A nanobody against an FeS assembly protein, mutation by mutation

The target is an FeS assembly SUF system protein from Alphaproteobacteria, and the sequence used here may cover just one domain of it.

Target sequence: MAFTRDDIVAALKTVFDPEIPVNIWDMGLVYDIAIDDASVVIKMTFTSPTCPMMEELLEQVRDVVQRVTGDVPVRVDLVWTPAWDLSRMSDAARIELDLTEHGW

Starting nanobody (VHH) sequence: EVQLVESGGGLVKPGGSLRLSCAASGFTFSSYLMAWFRQAPGKEREFVSAITRYGATLYADSVKGRFTISRDNAKNSLYLQMNSLRAEDTAVYYCAADDRRFAVGYYDDDYDYWGQGTLVTVSS

Folding the sequences together gives this model.
């Protein structure tokens, strides 16, 4: 394959949550990346099922990952279980949010 | 209809500072992801920084800690504060806009609208 899991993670870090200024990977919104020769499937969620921008965001996730995978098709599956919570955020995101809230 | 007009470029010594501006018209500025790119002579245009409609920012590693992107939606303006300038920062700087809103593009073809550029020269 012409790409790695790390390449896909880097692309996911360029997609940002509509309400919190943190990318979806560091938010912990991406639950799974399944890679094989035939396809890549991204399993992800949102912080709330009432977000009006969900379809647009999911499309943009698919597009950024598709650029990495080239000819390998990408699908993004929206899941609601397990429910997202703050404990899923990366240490980097917690540090960035703490600095933004406290250091300005 | 859509216009992006950069300004604020000029000649500055290493270690100096400049503030670039981009005036936008012809679209709903507050709804767009905005970015700065730059192109040094003989090189491909490269990503510098972006700011989402919601205020999240992303920086190229080469400028992180020295450059600060910001936007003023009331003035339809994008800014780039450039501090601690180096010779390698010499380039034409471009303002770009993308209606995708959530995904920051690193490549030229990720952006629909471009300004004509403003030249920044860092020379001793």
């Amino acid at each position: 394959m012409a790409f790695t899991r790390d390449d896909i993670v880097a692309a996911l870090k360029t997609v940002f949550d509509p309400e919190i200024p943190v990318n979806i990977w560091d938010m912990g919104l991406v639950y799974d990346i399944a890679i094989d020769d035939a396809s890549v499937v991204i399993k992800m969620t949102f912080t709330s099922p009432t977000c009006p921008m969900m379809e647009e965001l999911l499309e943009q996730v698919r597009d950024v990952v598709q650029r990495v995978t080239g000819d390998v098709p990408v699908r993004v599956d929206l899941v609601w279980t397990p429910a997202w919570d703050l404990s899923r955020m990366s240490d980097a995101a917690r540090i960035e949010l703490d600095l933004t809230e406290h250091g300005w | 209809e859509v216009q992006l007009v950069e300004s604020g470029g000029g000649l500055v010594k290493p270690g100096g500072s400049l503030r670039l501006s981009c005036a936008a018209s012809g679209f709903t500025f507050s709804s767009y992801l905005m970015a700065w790119f730059r192109q040094a002579p003989g090189k491909e245009r490269e990503f510098v920084s972006a700011i989402t409609r919601y205020g999240a920012t992303l920086y190229a590693d080469s400028v992180k800690g020295r450059f600060t992107i910001s936007r003023d939606n009331a003035k339809n303006s994008l800014y780039l504060q450039m501090n601690s300038l180096r010779a390698e920062d010499t380039a034409v700087y471009y303002c770009a806009a993308d209606d995708r809103r959530f995904a920051v593009g690193y490549y030229d073809d990720d952006y629909d609208y471009w300004g004509q550029g403003t030249l920044v020269t860092v020379s001793s």

Numbering runs sequentially along each chain and follows no antibody scheme. The site on the target combines helix residues, including A10, K13, T14, E56, L57, Q60 and R67, with the loop residues V15, F16, P18, P21 and M53. The loops offer hydrophobic surface, while the helices add polar and charged groups.

The 124-residue binder meets this site with two of its variable loops, CDR2 and CDR3. Each candidate adds a mutation to the parent, the best design so far, and is compared with it. All structures and outcomes here are computed, reflecting predicted interface quality with no experiment behind them.

The binder with D109P should bind the target less avidly than the parent, according to the prediction. D109, in CDR3, forms a salt bridge with the target's R67. Proline removes the charge and restricts the backbone, and either could explain why this candidate cannot be placed reliably on the target.

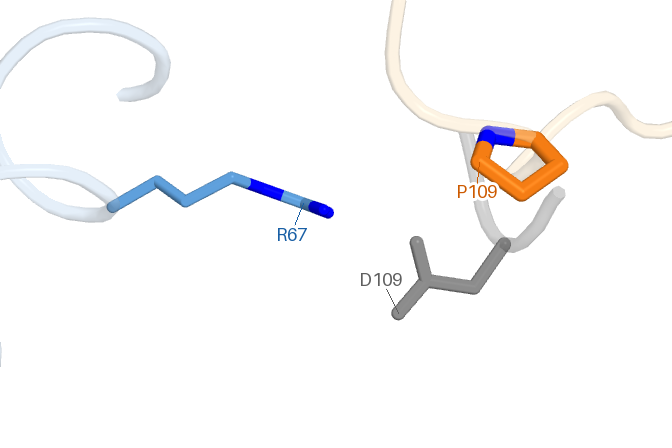
D109P laid onto the parent's pose near target R67, with the old side chain gray, the new one orange and the target's residues blue. Each close-up shows one of several predicted models, with close polar atoms joined by dashes; some don't hold up in repeat predictions, and the text doesn't count them.

The predicted grip of the V104N variant on the target loosens. In CDR3, V104 makes a backbone-to-backbone hydrogen bond with target T14 and rests against target F16. Asparagine is similar in size but polar, probably a poor partner for that aromatic ring, and the candidate's binding mode is uncertain.

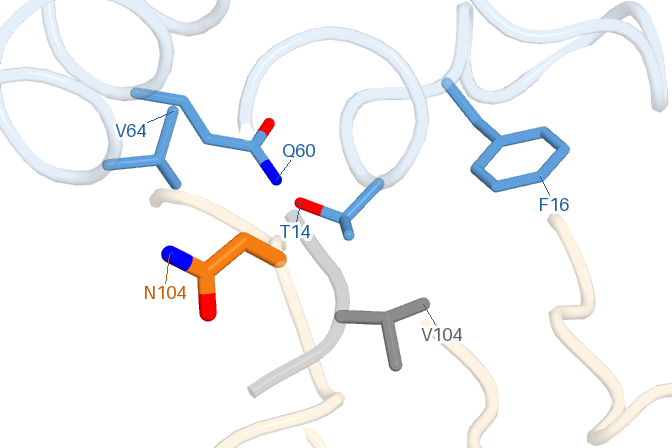
V104N with target T14, F16, Q60 and V64.

Introducing A56G into the binder raises its predicted affinity for the target. This CDR2 alanine lies against the target's F16 and P21, which glycine only grazes. Reduced contact does not itself explain a gain, though dropping the methyl group may ease a tight fit or let the loop relax. A56G is carried forward.

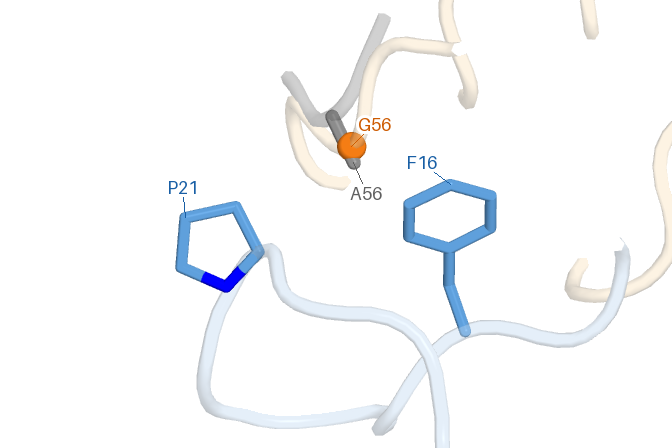
A56G beside target F16 and P21.

Consider G105S. Relative to the parent, the computed affinity of this binder is raised. The CDR3 glycine has no lasting contact with the target, and serine just brushes target R67. So light a touch explains little, but serine is less flexible than glycine and may help CDR3 hold its shape. The parent becomes A56G/G105S.

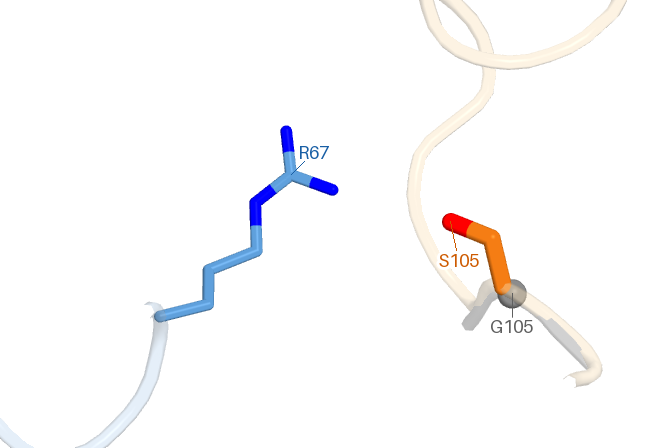
G105S near target R67.

With L58D in place, the binder is predicted to underperform the parent by a wide margin. L58 in CDR2 sits against target T14, whereas the aspartate candidate finds no convincing way to dock. A likely reason is that a short, charged side chain gives up leucine's packing and is costly to shield from water.

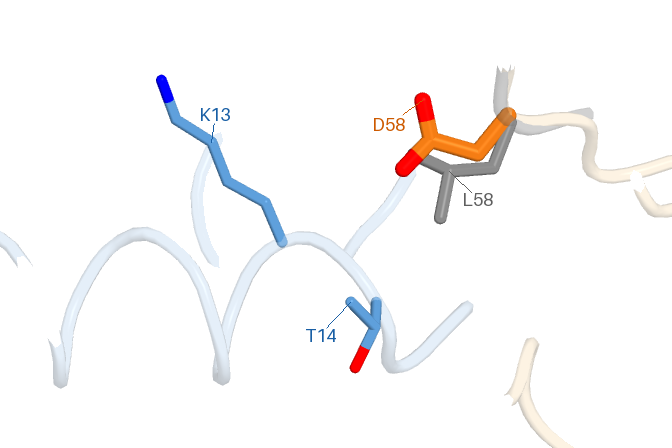
L58D laid onto the parent's pose, with target K13 and T14.

The binder with V104Y is expected to bind much less avidly than the parent. Valine fits against target F16 while its backbone bonds to target T14, but tyrosine leaves no dependable pose. The large ring probably cannot fit where the two backbones come so close.

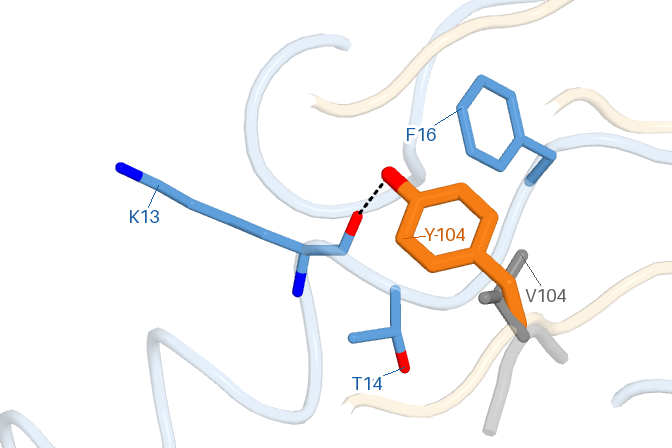
V104Y with target K13, T14 and F16.

The modelled grip of the L33N variant tightens. Neither leucine nor asparagine at this CDR1 position keeps contact with the target, so the effect appears to be indirect, perhaps through the seating of CDR3. In that loop, A103 now meets target V15, V104 shifts its packing from target F16 to T14, and Y106 gains a hydrogen bond to the backbone of target A10. The parent becomes L33N/A56G/G105S.

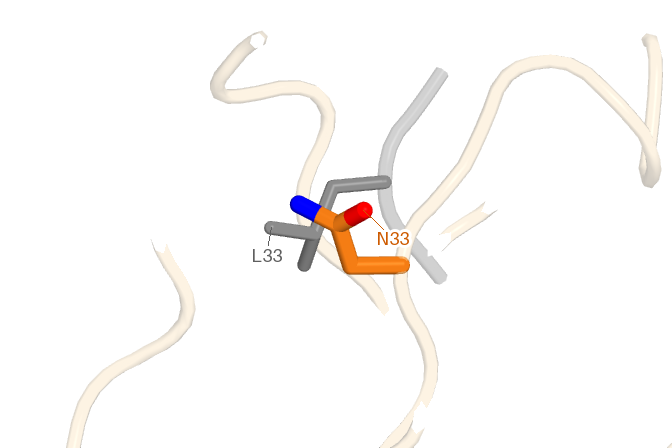
L33N, with no target residue close enough to draw.

Introducing T57L leaves the predicted affinity about where it was. Threonine and leucine at this CDR2 position both merely skim the target's F16 and E96, so there seems little to gain or lose. The parent keeps T57.

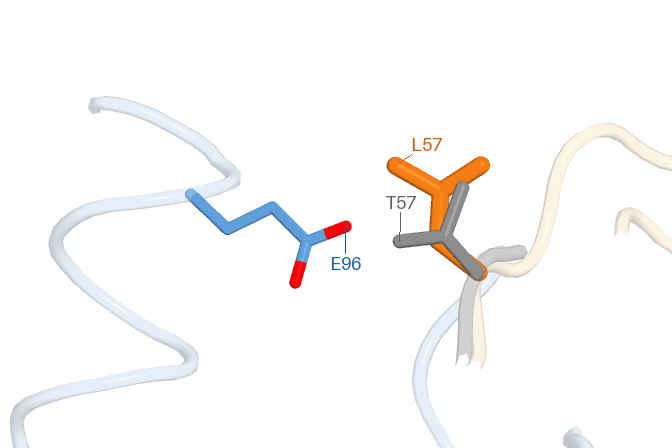
T57L near target E96.

Consider L58Y. Relative to the parent, predicted affinity is sharply lowered. Tyrosine retains leucine's contact with target T14, reaches target K13 and hydrogen bonds to the K13 backbone. Meanwhile, binder F102 and A103 lose their backbone hydrogen bonds to target Q60, with A103 now simply leaning on it, and binder Y106 loses its bond to target A10. The larger ring seems to win local contacts at the cost of displacing CDR3.

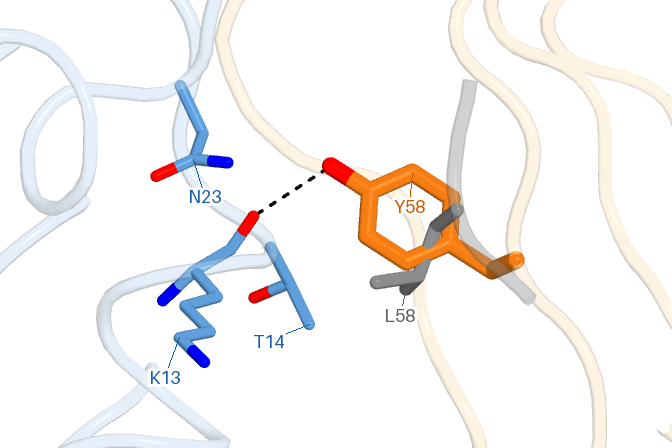
L58Y with target K13, T14 and N23.

With G56R in place, the binder is expected to fall far short of the parent. Where glycine hardly meets the target's F16 and P21, arginine presses against both, hydrogen bonds to the P21 backbone and forms a salt bridge with target E96. Yet the backbone bonds from binder F102 and A103 to target Q60 disappear again. Together with A56G, this suggests that bulk at position 56 interferes with the overall fit.

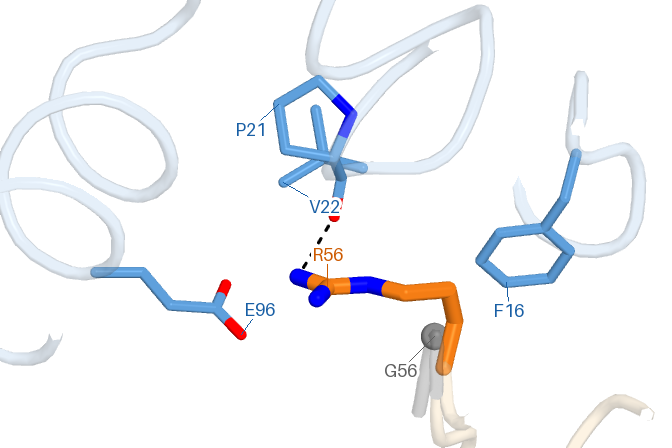
G56R among target F16, P21, V22 and E96.

The binder with T57Y is predicted to bind about as avidly as the parent. Tyrosine settles against target E96, where threonine has only glancing contact with that residue and target F16. This position appears tolerant of quite different side chains, and the parent is unchanged.

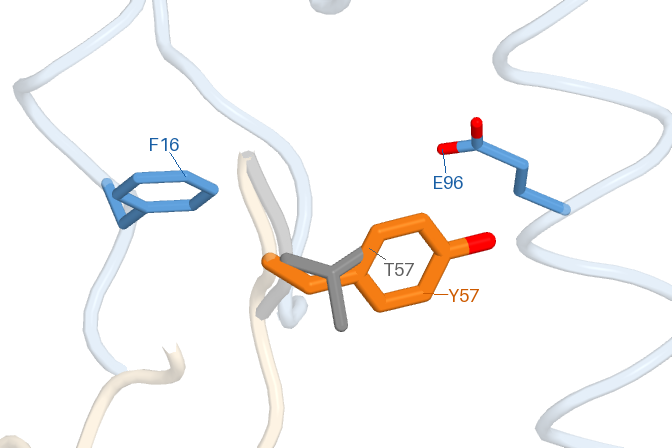
T57Y with target F16 and E96.

The computed grip of the Y106H variant loosens greatly. Y106 in CDR3 lies across the target's A10 and T14 and hydrogen bonds to the A10 backbone. Histidine keeps only a faint contact with T14. It can form hydrogen bonds too, but probably lacks the reach to replace tyrosine along this helix.

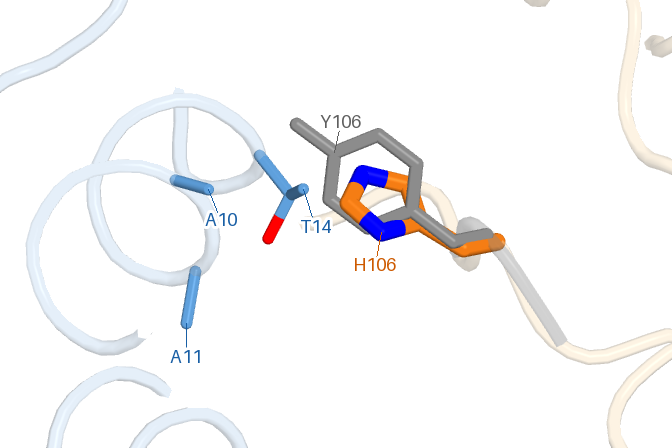
Y106H beside target A10, A11 and T14.

Introducing V104I lowers the binder's predicted affinity. Isoleucine preserves the backbone bond to target T14, but its side chain rests on target F16 instead of T14. Binder A103 and Y106 also lose their packing against target V15 and A10, respectively. Even one extra carbon seems enough to unsettle the neighbours, and valine fares better than every replacement tried.

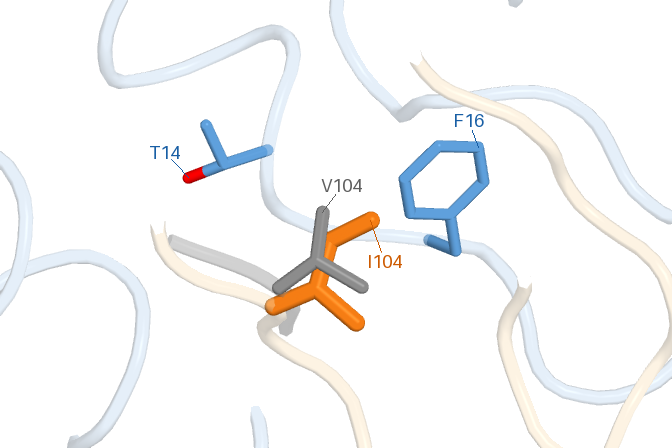
V104I with target T14 and F16.

Consider D99S. Relative to the parent, modelled affinity is neither clearly raised nor lowered. Neither residue at this CDR3 position engages the target consistently. Binder A103 loses its contact with target V15, which suggests that this contact is dispensable. The parent retains D99.

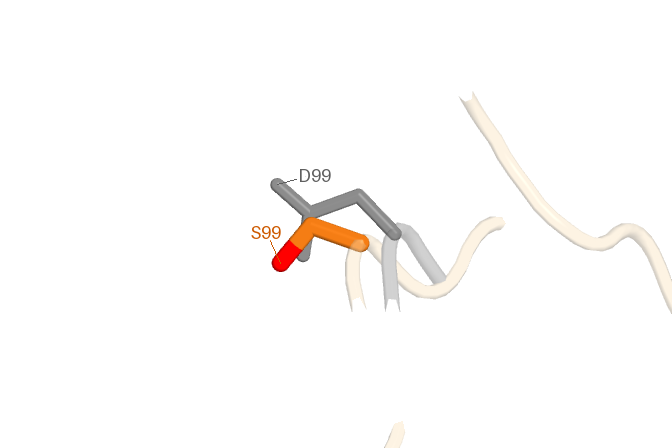
D99S, with no target residue near enough to be shown.

With Y107R in place, the binder is predicted to underperform the parent. Y107 in CDR3 lies against target R67, a common pairing of aromatic ring and arginine. The new arginine still contacts R67 but brings like charges together, and repulsion may disturb the loop. Binder D109 loses its salt bridge to R67, and the backbone bonds from binder F102 and A103 to target Q60 give way to simple packing by A103.

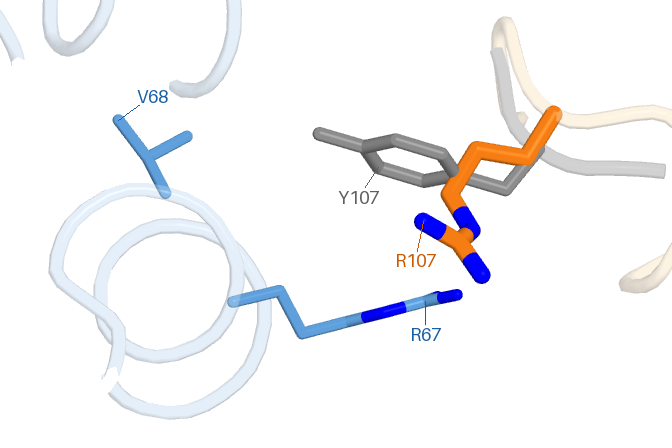
Y107R beside target R67 and V68.

The binder with F102Y is expected to bind about as avidly as the parent. F102 in CDR3 nestles among the target's P18, M53, E56, L57 and Q60, while its backbone hydrogen bonds to target Q60 and the backbone of target F16. Tyrosine reproduces all of this, so its hydroxyl seems to be accommodated without benefit. F102 stays.

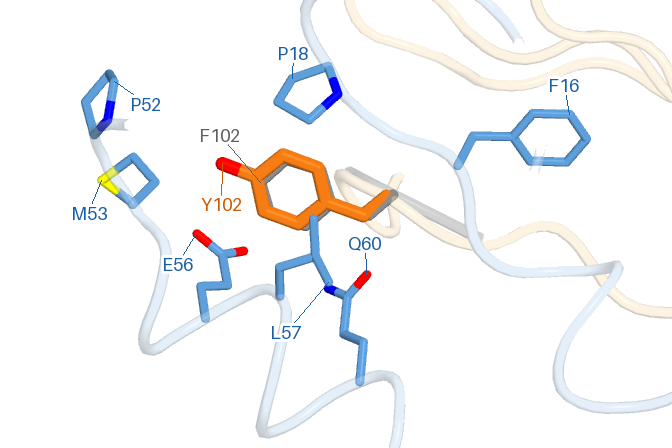
F102Y among target F16, P18, M53, E56, L57 and Q60.

The predicted grip of the F102P variant loosens dramatically. Proline still touches the target's E56, L57 and Q60, but lets go of P18 and M53 and loses the backbone bonds to F16 and Q60. The salt bridge from binder R101 to target E56 also goes, as does the bond from binder A103 to target Q60. Proline has neither an aromatic ring nor a backbone NH, so it probably undermines packing and hydrogen bonding together.

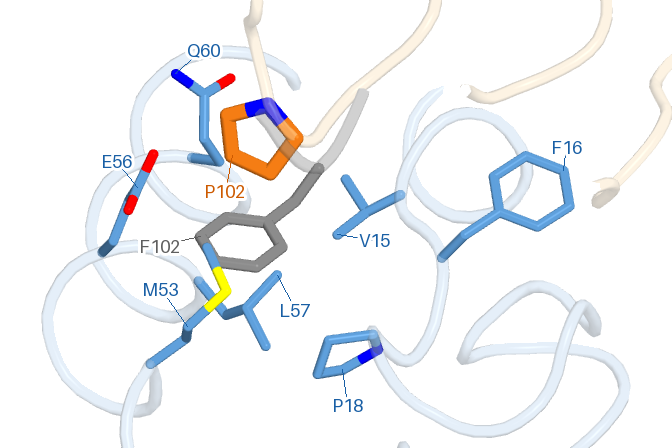
F102P among target V15, F16, P18, M53, E56, L57 and Q60.

Introducing Y107L greatly lowers the computed affinity. Leucine scarcely reaches target R67, where tyrosine makes a firm contact. Binder F102 and A103 lose their hydrogen bonds to target Q60, though A103 now rests against it, and binder Y106 loses its bond to target A10. Hydrophobicity alone is apparently no substitute for a flat ring.

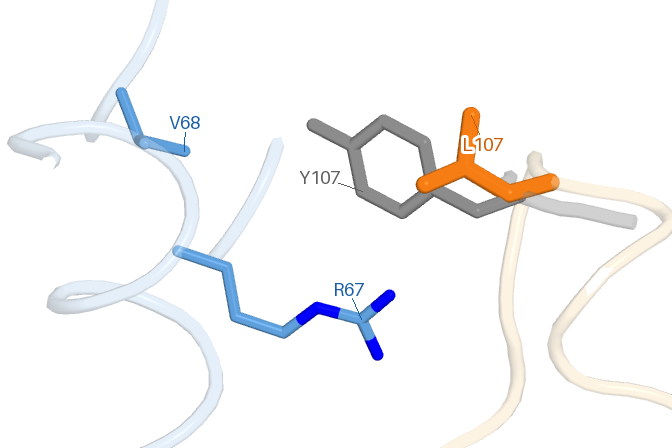
Y107L near target R67 and V68.

Consider Y107E. Relative to the parent, predicted affinity is lowered. Glutamate could in principle pair with target R67, but it replaces tyrosine's packing with only a marginal contact. The salt bridge from binder D109 to R67 is lost, and the backbone bonds to target Q60 again give way to packing by binder A103. The ring seems to matter more here than a complementary charge.

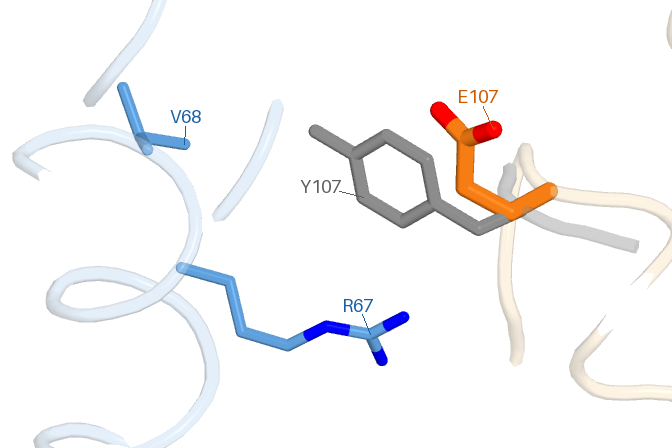
Y107E with target R67 and V68.

The best design overall is L33N/A56G/G105S. It is predicted to bind far better than the starting nanobody, although confidence in its modelled interface is only moderate.

Final sequence: EVQLVESGGGLVKPGGSLRLSCAASGFTFSSYNMAWFRQAPGKEREFVSAITRYGGTLYADSVKGRFTISRDNAKNSLYLQMNSLRAEDTAVYYCAADDRRFAVSYYDDDYDYWGQGTLVTVSS

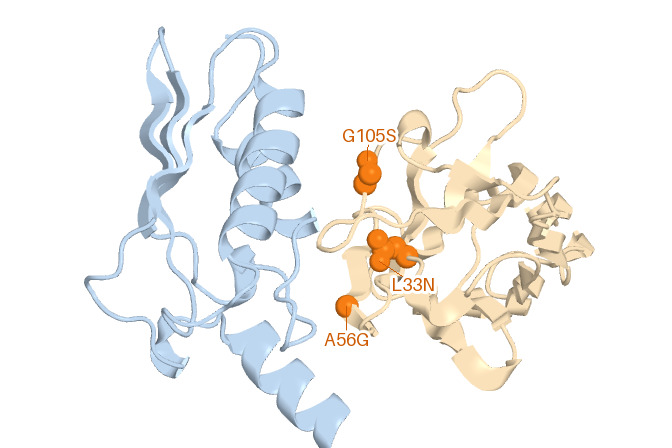
The whole final complex, with the target pale blue, the binder pale orange and the side chains that differ from the start as orange spheres.

For this target, the predictions favor an interface carried mainly by CDR3. Binder position 102 wants an aromatic ring, phenylalanine or tyrosine, against target P18, M53 and L57, with a backbone able to bond to target F16 and Q60. Position 104 prefers a compact, nonpolar valine beside target T14. Tyrosine suits 106, where it reaches target A10, and 107, where it lies against target R67. Around this core, binder D109 and D110 pair with target R67 and binder R101 with target E56, though of these only D109 is tested, and only with proline.

In the binder's supporting positions, the predictions favor leucine at 58, glycine at 56, serine at 105 and asparagine at 33, while 57 and 99 tolerate the changes tried. They argue against proline at 102 or 109, bulk at 56, a polar or larger residue at 104, aspartate or tyrosine at 58, histidine at 106 and loss of the ring at 107. They also warn against adding CDR2 contacts at the expense of the hydrogen bonds between the CDR3 backbone and target Q60.